The target was the nicotinamide-nucleotide amidohydrolase PncC from Alphaproteobacteria, and the sequence used may represent one domain of it.

Target sequence: MSSNDANKLINICIKKKLRINLAESCTGGLICSKIVSVSNASKVFELGFITYSNASKIKLLGVPTNILSNHGAVSKETAYHMAKGLSKLKNIDFSIATTGIAGPSGATPDKPIGLVYFSFYLRDNQIIVDKKVFKGDRNLIREKAADYALSKSIKIIESNV

The site comprised a β-strand, the loop leading into it and neighboring helices. Against it sat a 63-residue minibinder, also built from helices and strands.

Starting binder sequence: EKMTEEEQVQEALESLKENKKWAKKHGWKFDKEKFAFIDEDGYQLFPKLPSEKIRERVKEALK

Modelled complex:
Amino acid sequence: MSSNDANKLINICIKKKLRINLAESCTGGLICSKIVSVSNASKVFELGFITYSNASKIKLLGVPTNILSNHGAVSKETAYHMAKGLSKLKNIDFSIATTGIAGPSGATPDKPIGLVYFSFYLRDNQIIVDKKVFKGDRNLIREKAADYALSKSIKIIESNV
Amino acid sequence: EKMTEEEQVQEALESLKENKKWAKKHGWKFDKEKFAFIDEDGYQLFPKLPSEKIRERVKEALK
């Protein structure tokens, strides 16, 4: 079940004393919702942004305007800067950022529907950027992306903390 | 569903190739000790699989 990974993530963060935040775009709060469904999430979860517009990515996360204009909101460059911005908030050990195209519109010739970039900050200034292209309708793509973000977070933490 | 170590190495090599292209475009330098590209603020861009064991295997494969 998708809540199983949320439970695992929160429990390993509690055990390892990691404080987490996140920023969502196409997932629209699904990752936040899964995290807060876990009892004791407040022990480790600081905040989640839904930075749905370019302006919010700039204002709340400090994503450079030229990055958005040159690469678009759905890009490895934007995802990288979203995680970097999250890492600068107070007392954060791990950050999750997502940006992508859930459809049915929004694709470009080089960016298909279902394309989602993920970025993860881990303390000591470490950033990982990943991408996936998910199949399905809008809501299935959003759900798969949220589940992947949780699963990948667990792998990163278990391998490096 | 769990990737083998060899599959993890292959994924890291692919990620390194893409990250190298990106880093060159932005003028970021590669740090051989950390096995990561370093941005202008000291942030480290790692391959997708940041495990130290996998990074060492990738270094060996690139000799």
């Amino acid at each position: 079940m998708s809540s199983n990974d949320a439970n695992k993530l929160i429990n390993i963060c509690i055990k390892k004393k990691l404080r987490i935040n996140l920023a969502e775009s196409c997932t629209g709060g699904l990752i936040c919702s899964k995290i807060v469904s876990v009892s004791n999430a407040s022990k480790v979860f600081e905040l989640g942004f839904i930075t749905y517009s370019n302006a919010s990515k700039i204002k709340l996360l400090g994503v450079p305007t030229n990055i958005l204009s040159n690469h678009g909101a759905v890009s490895k460059e934007t995802a990288y800067h979203m995680a970097k911005g999250l890492s600068k908030l107070k007392n954060i050990d791990f950050s999750i950022a997502t940006t992508g195209i859930a459809g049915p519109s929004g694709a470009t010739p080089d960016k298909p529907i279902g394309l989602v970039y993920f970025s993860f900050y881990l303390r000591d200034n470490q950033i990982i950027v990943d991408k996936k292209v998910f199949k399905g309708d809008r809501n299935l793509i959003r759900e798969k992306a949220a589940d992947y973000a949780l699963s990948k977070s667990i792998k990163i933490i278990e391998s490096n903390v | 569903e769990k990737m083998t170590e060899e599959e993890q190495v292959q994924e890291a090599l692919e990620s390194l190739k893409e990250n190298k292209k990106w880093a060159k475009k932005h003028g970021w330098k590669f740090d051989k000790e950390k096995f990561a590209f370093i941005d202008e603020d000291g942030y480290q861009l790692f391959p997708k699989l940041p495990s130290e064991k996998i990074r060492e295997r990738v270094k060996e494969a690139l000799k």

Every structure and binding effect described here was predicted by computation, and none was measured. Each round made one swap in the binder and compared the variant with the baseline, the best design up to that point.

## Round 1: G42I

G42I, in the binder's third strand, was predicted to be deleterious. Gly42 had only grazed target Asn125, and with isoleucine there the binder could not be placed reliably. Glycine fits tight spaces and backbone angles that a β-branched residue cannot, so crowding or strain may have been responsible. Gly42 stayed.

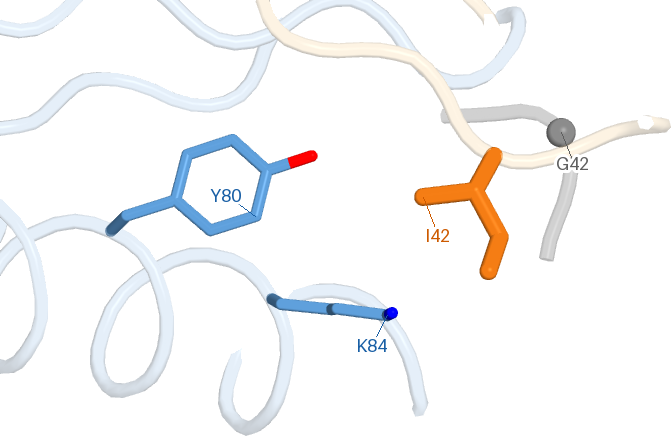
G42I laid onto the earlier design's pose near target Tyr80 and Lys84, with the old side chain gray, the new one orange and target residues blue. Here and below, any dashes link polar atoms that lie close in one sampled model; some don't hold up in repeat predictions, and the text doesn't count them.

## Round 2: F46K

The loop swap F46K was predicted to stabilize the complex greatly, and it entered the baseline. Like the phenylalanine before it, Lys46 rested against target Gln126 and shared a backbone hydrogen bond with target Ile127. The contacts therefore did not explain the gain. Possibly a flexible, charged side chain suited these partly polar surroundings better than an aromatic ring.

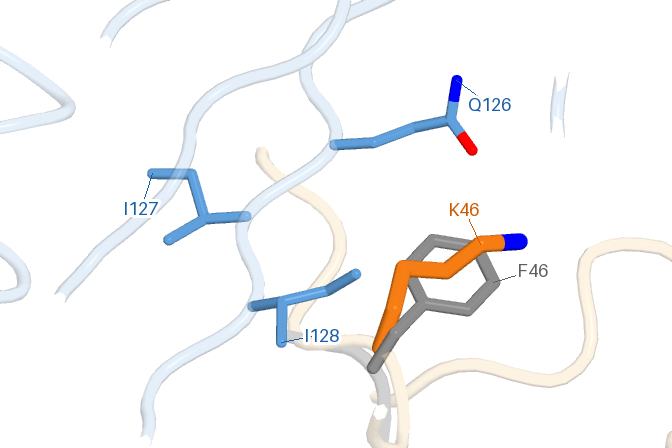
F46K beside target Gln126, Ile127 and Ile128.

## Round 3: K48Y

In the same loop, K48Y was predicted to be beneficial and was carried forward. Lys48 had lain against target Ile128 and Asp130, forming a salt bridge with the latter. Tyr48 instead met Lys152 and Ile156 on a target helix. Covering their hydrocarbon portions with a broad ring was plausibly worth more than a salt bridge that had to compete with water.

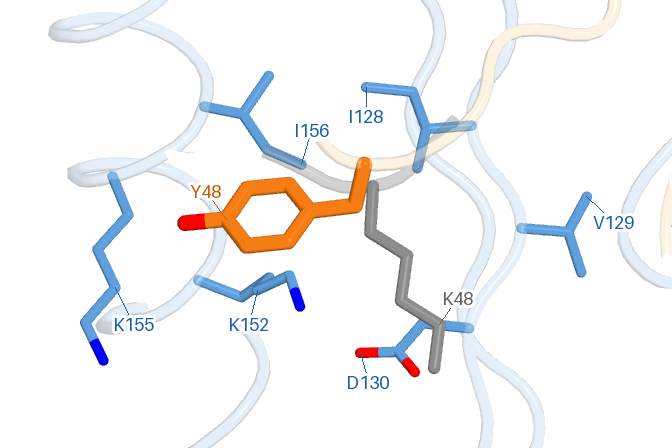
K48Y with target Ile128, Asp130, Lys152 and Ile156.

## Round 4: L49R

The prediction for the neighboring swap, L49R, was harmful, so leucine remained. Leu49 had made only glancing contact with target Ser159 and Asn160. Arg49 gained a hydrogen bond to Ser159 but brought its positive charge close to target Lys155, and that repulsion probably outweighed the new bond.

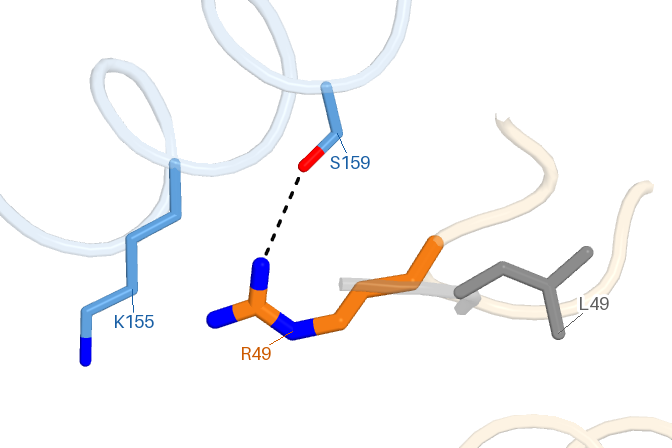
L49R near target Lys155 and Ser159.

## Round 5: K46R

K46R was predicted to be neutral, and the baseline kept lysine. Arginine preserved the packing against target Gln126 and the backbone bond to Ile127, while adding hydrogen bonds to target Gln126 and Asn160 and contact with Ile128. Elsewhere, binder Asp41 settled against target Lys84, and binder Tyr48 against target Lys155. These additions brought no clear advantage, perhaps because polar groups must give up bonds to water before bonding to each other.

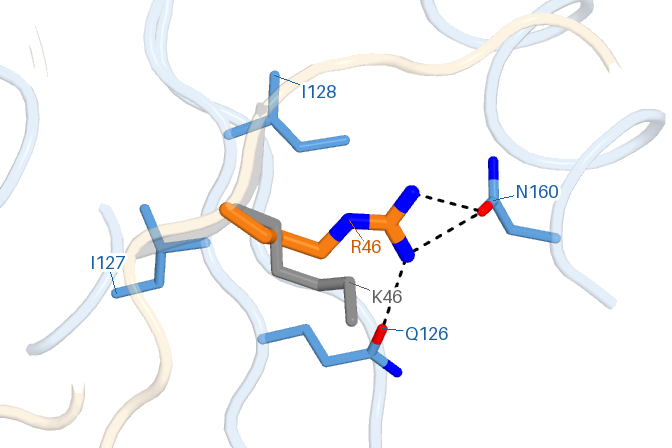
K46R with target Gln126, Ile127, Ile128 and Asn160.

## Round 6: W22M

In the binder's first helix, W22M was predicted to be helpful and joined the baseline. Methionine covered the same target residues as tryptophan: Lys76, Glu77 and Tyr80. Meanwhile, binder Lys25 gained a salt bridge to target Glu77, and binder Asp41 gained packing against target Lys84. The slimmer, more flexible side chain may have let the binder sit more comfortably along this target helix.

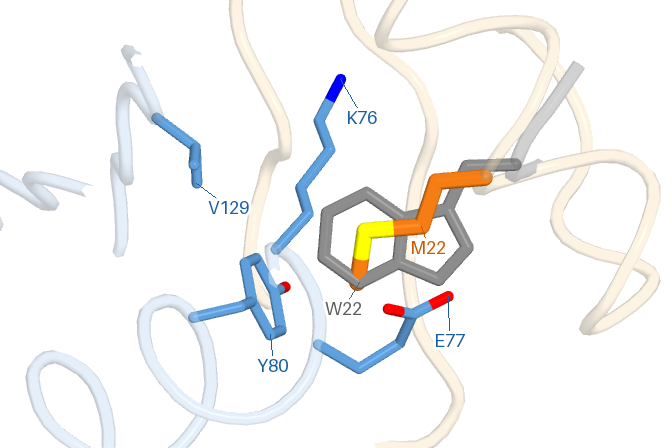
W22M facing target Lys76, Glu77 and Tyr80.

## Round 7: H26Y

One helical turn along, H26Y was predicted to be harmless but offered no gain. His26 had sat at the fringe of target Ile67, His71 and Glu77. The longer tyrosine leaned on Ile67 and Glu77 and hydrogen-bonded to His71. The contacts did not reveal why this closer fit went unrewarded, and histidine was retained.

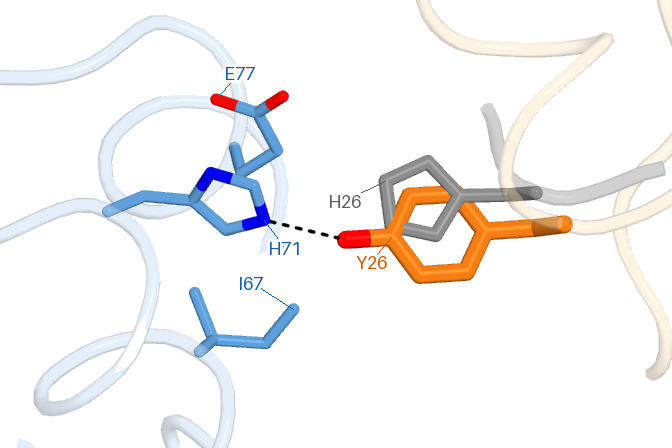
H26Y near target Ile67, His71 and Glu77.

## Round 8: D41E

Lengthening an acidic loop residue with D41E had a neutral predicted effect. Asp41 already lay against target Lys84 and paired with its charge. Glutamate did the same and added a salt bridge to target Lys88, which binder Tyr43 now also touched. The cost of ordering longer, mobile side chains may have offset the extra attraction. Asp41 stayed.

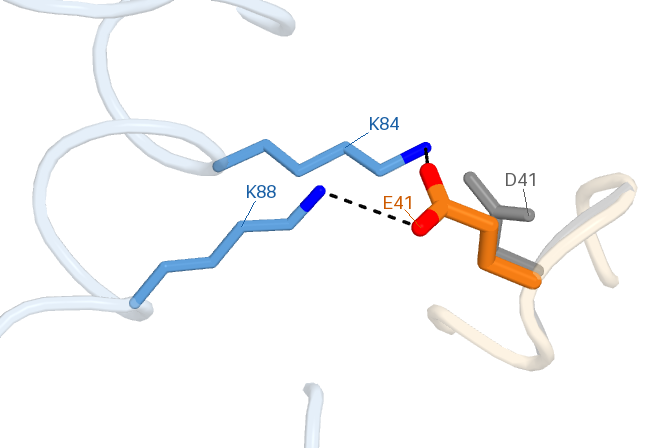
D41E with target Lys84 and Lys88.

## Round 9: D39M

D39M, in the second strand, was predicted to destabilize the complex severely and was dropped. Asp39 had formed a hydrogen bond with target Tyr80 and a salt bridge with target Lys84. Methionine replaced both with simple packing against Tyr80, and binder Asp41 also lost its packing against Lys84. The carboxylate seemed to anchor this region by satisfying a hydroxyl and a positive charge together, which a nonpolar side chain could not do.

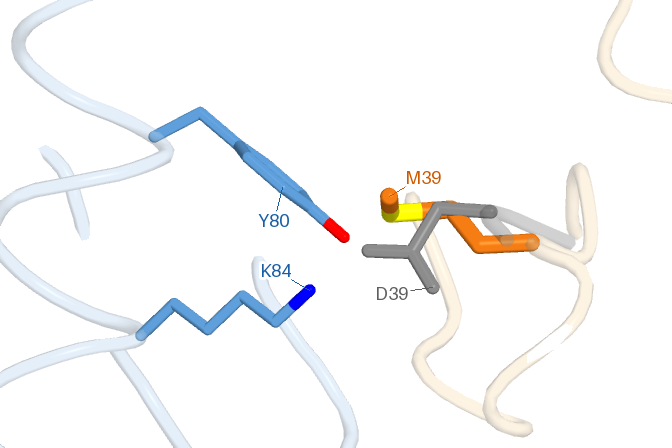
D39M beside target Tyr80 and Lys84.

## Round 10: Q44Y

The third-strand swap Q44Y was predicted to be neutral and was not adopted. Tyrosine gave up glutamine's hydrogen bond to the backbone of target Asp124 and its packing against Gln126, but kept the backbone pairing with target Asn125 and Ile127. Hydrogen bonds appeared from the binder's Gly42 backbone to Asn125 and from its Lys46 to Gln126, while one from its Pro50 backbone to target Ser159 disappeared. With the strand pairing intact, these changes apparently balanced.

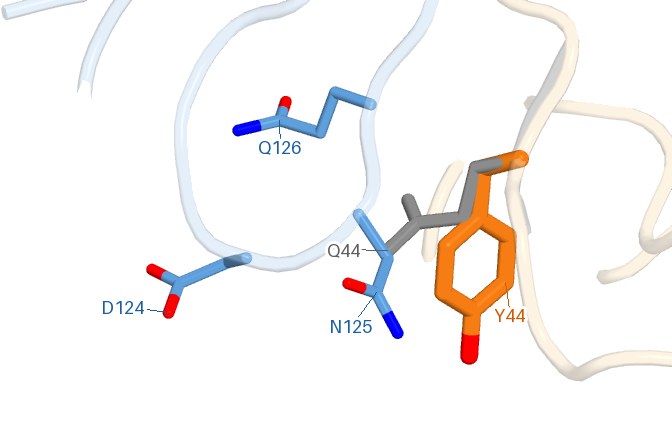
Q44Y alongside target Asp124, Asn125 and Gln126.

## Round 11: Y43F

Removing a hydroxyl from the third strand with Y43F was predicted to make no real difference. Phenylalanine lost the hydrogen bond to target Ser87 but still nestled among target Lys84, Tyr121, Asn125 and Ile127. This suggested that any contribution from the side chain came mainly through its ring. The baseline kept Tyr43.

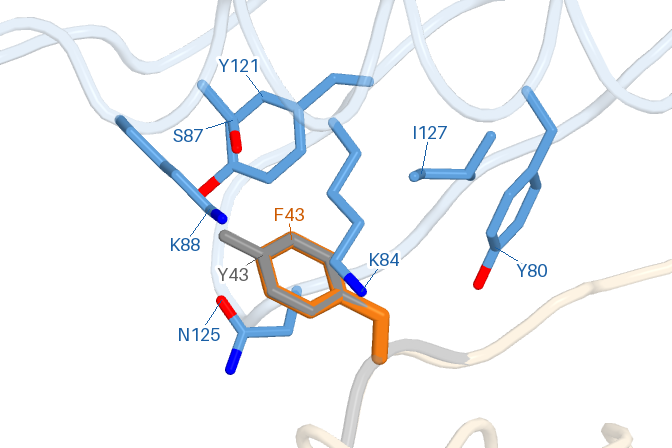
Y43F among target Lys84, Ser87, Tyr121, Asn125 and Ile127.

## Round 12: K25L

K25L, in the first helix, was predicted to be neither helpful nor harmful, and lysine remained. The salt bridge from Lys25 to target Glu77 vanished, and leucine only brushed target His71 and Glu77. The bridge thus appeared to be worth little, which made it an unlikely sole explanation for the benefit of W22M.

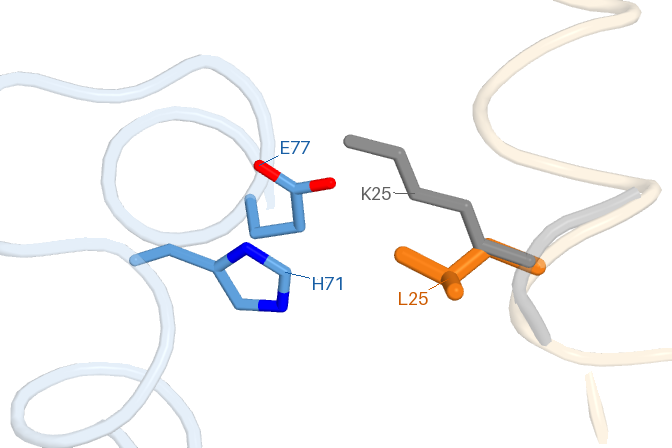
K25L near target His71 and Glu77.

## Round 13: Q44K

A neutral prediction for Q44K left the baseline unchanged. Lysine reproduced glutamine's contacts with the target: the hydrogen bond to the Asp124 backbone, the packing against Gln126 and the backbone pairing with Asn125 and Ile127. Both side chains are long hydrogen-bond donors, and the added charge seemed unimportant.

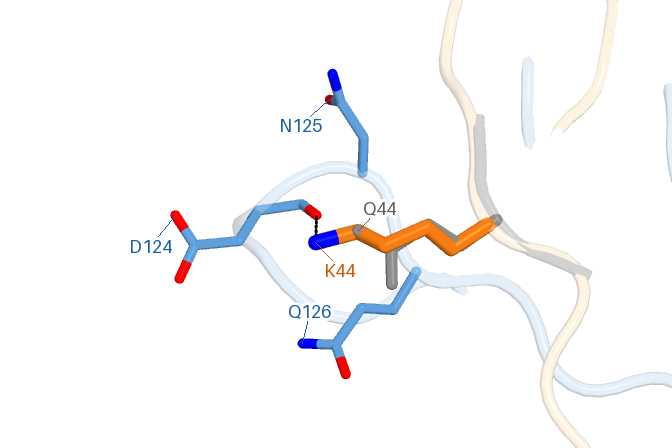
Q44K with target Asp124, Asn125 and Gln126.

## Round 14: F35L

F35L, in the second strand, was predicted to stabilize the complex and became part of the baseline. Neither residue had any lasting contact with the target. However, binder Lys46 gained a hydrogen bond to target Gln126 and binder Tyr48 gained one to target Ser159, while binder Glu11 lost a salt bridge to target Lys152. The effect was presumably indirect, with the smaller side chain perhaps adjusting the binder's own packing and the presentation of its loop.

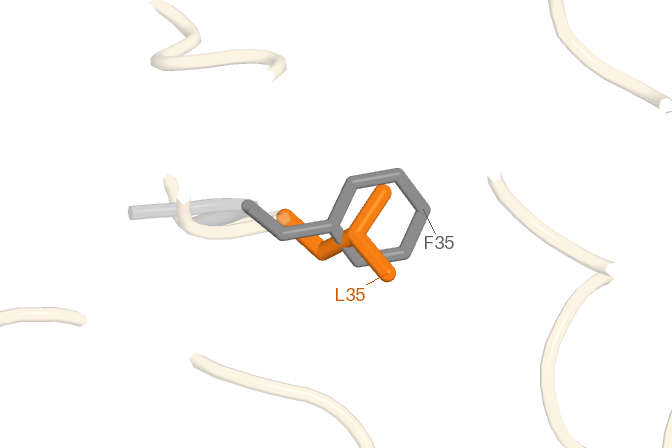
F35L, with no target residue close enough to be drawn.

## Round 15: E5D

Early in the first helix, E5D was predicted to be neutral, and Glu5 stayed. Neither acid engaged the target consistently, so shortening the side chain while keeping its charge probably left the interface undisturbed.

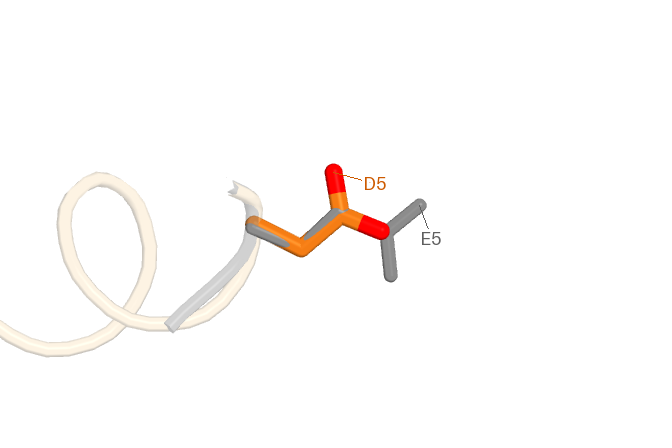
E5D, with no target residue in drawing range.

## Round 16: M22W

Restoring tryptophan with M22W was predicted to be deleterious. The ring still covered target Lys76, Glu77 and Tyr80, but binder Asn19 lost its hydrogen bond to Lys76 and binder Lys25 its salt bridge to Glu77. This mirrored round 6 and supported the inference that the bulky ring hindered the fit of its neighbors. Met22 was retained.

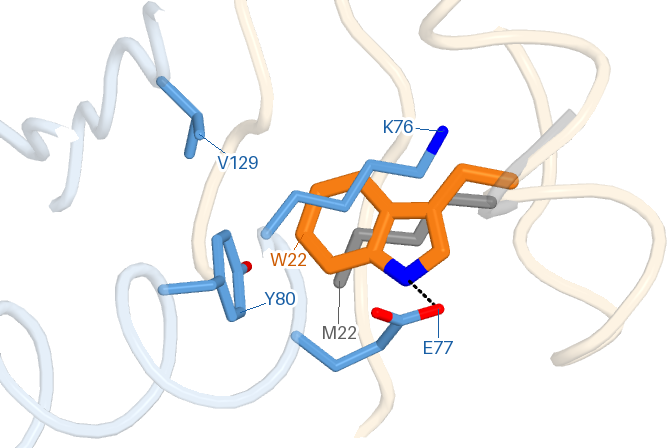
M22W facing target Lys76, Glu77 and Tyr80.

## Round 17: R55K

R55K, in the second helix, was predicted to be harmless, without any benefit. Neither side chain held a persistent contact with the target, and the positive charge was conserved, which likely accounted for the indifference. The baseline kept Arg55.

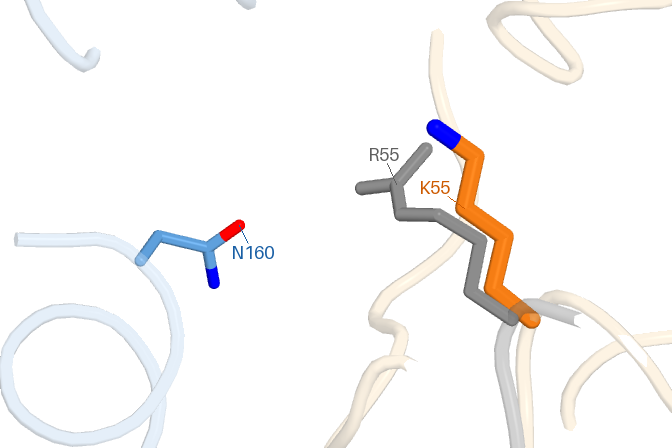
R55K with target Asn160.

## Round 18: Q44L

Q44L came out neutral in the prediction, so glutamine stayed. Leucine could not hydrogen-bond to the backbone of target Asp124, but it maintained the contact with target Gln126 and the backbone pairing with Asn125 and Ile127. Aromatic, charged and aliphatic replacements had all been tolerated, suggesting that this position worked through its main chain.

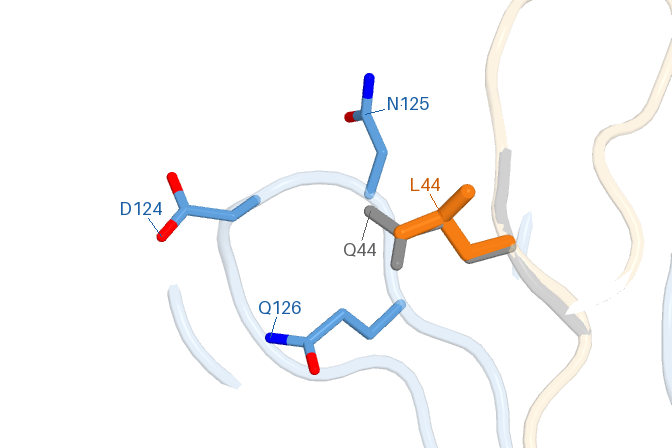
Q44L beside target Asp124, Asn125 and Gln126.

## Round 19: L45R

In the third strand, L45R was predicted to be highly deleterious and was rejected. Leu45 had pressed against target Tyr80, whereas the arginine variant yielded no dependable binding arrangement. A long, charged side chain probably could not be accommodated in this largely nonpolar space, right beside the backbone bonds linking the two proteins.

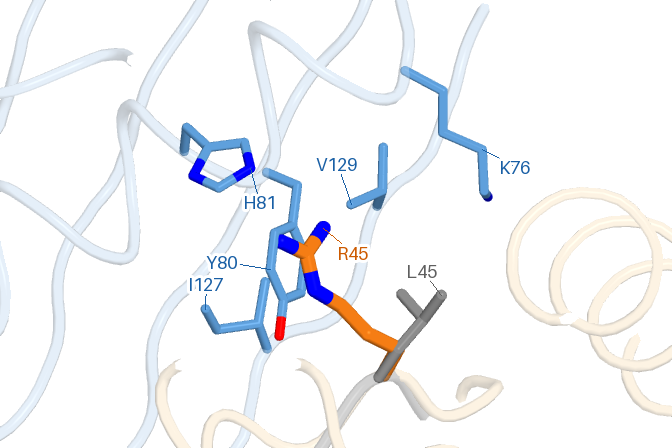
L45R laid onto the earlier design's pose near target Tyr80, Ile127 and Val129.

## What the predictions favored

The best design was the baseline set in round 14, carrying W22M, F35L, F46K and K48Y. It ranked far above the start, and its interface was predicted with confidence.

Final binder sequence: EKMTEEEQVQEALESLKENKKMAKKHGWKFDKEKLAFIDEDGYQLKPYLPSEKIRERVKEALK

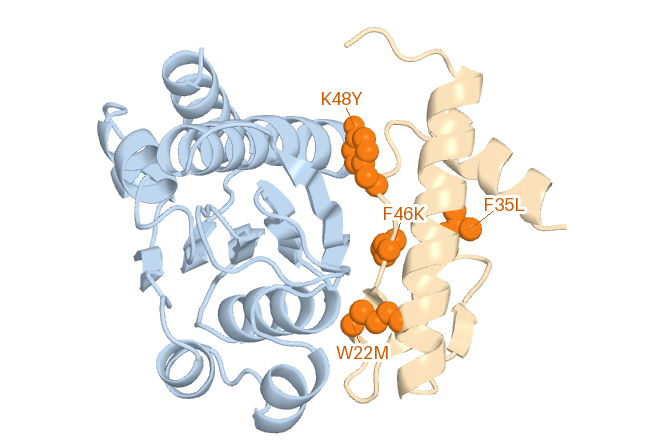
The final complex, with the target pale blue, the binder pale orange and side chains that differ from the start as orange spheres.

The predictions favored a binder that paired its backbone with target Asn125 and Ile127 through positions 44 and 46, while gripping the helix bearing target Tyr80 and Lys84. That grip drew on a carboxylate at binder position 39, a nonpolar leucine at 45 and methionine in preference to tryptophan at 22. Either acid served at 41, and either tyrosine or phenylalanine at 43.

In the binder's loop, lysine or arginine was preferred to phenylalanine at 46, and tyrosine at 48 reached the target helix around Ile156. Away from the interface, leucine was favored over phenylalanine at binder position 35. The side chain at 44 was free to vary, and extra peripheral polar contacts added little.

The changes to avoid, by these predictions, were stripping the carboxylate from binder Asp39, putting arginine in place of Leu45, replacing Gly42 with a bulky branched residue, and bringing a positive charge at position 49 close to target Lys155.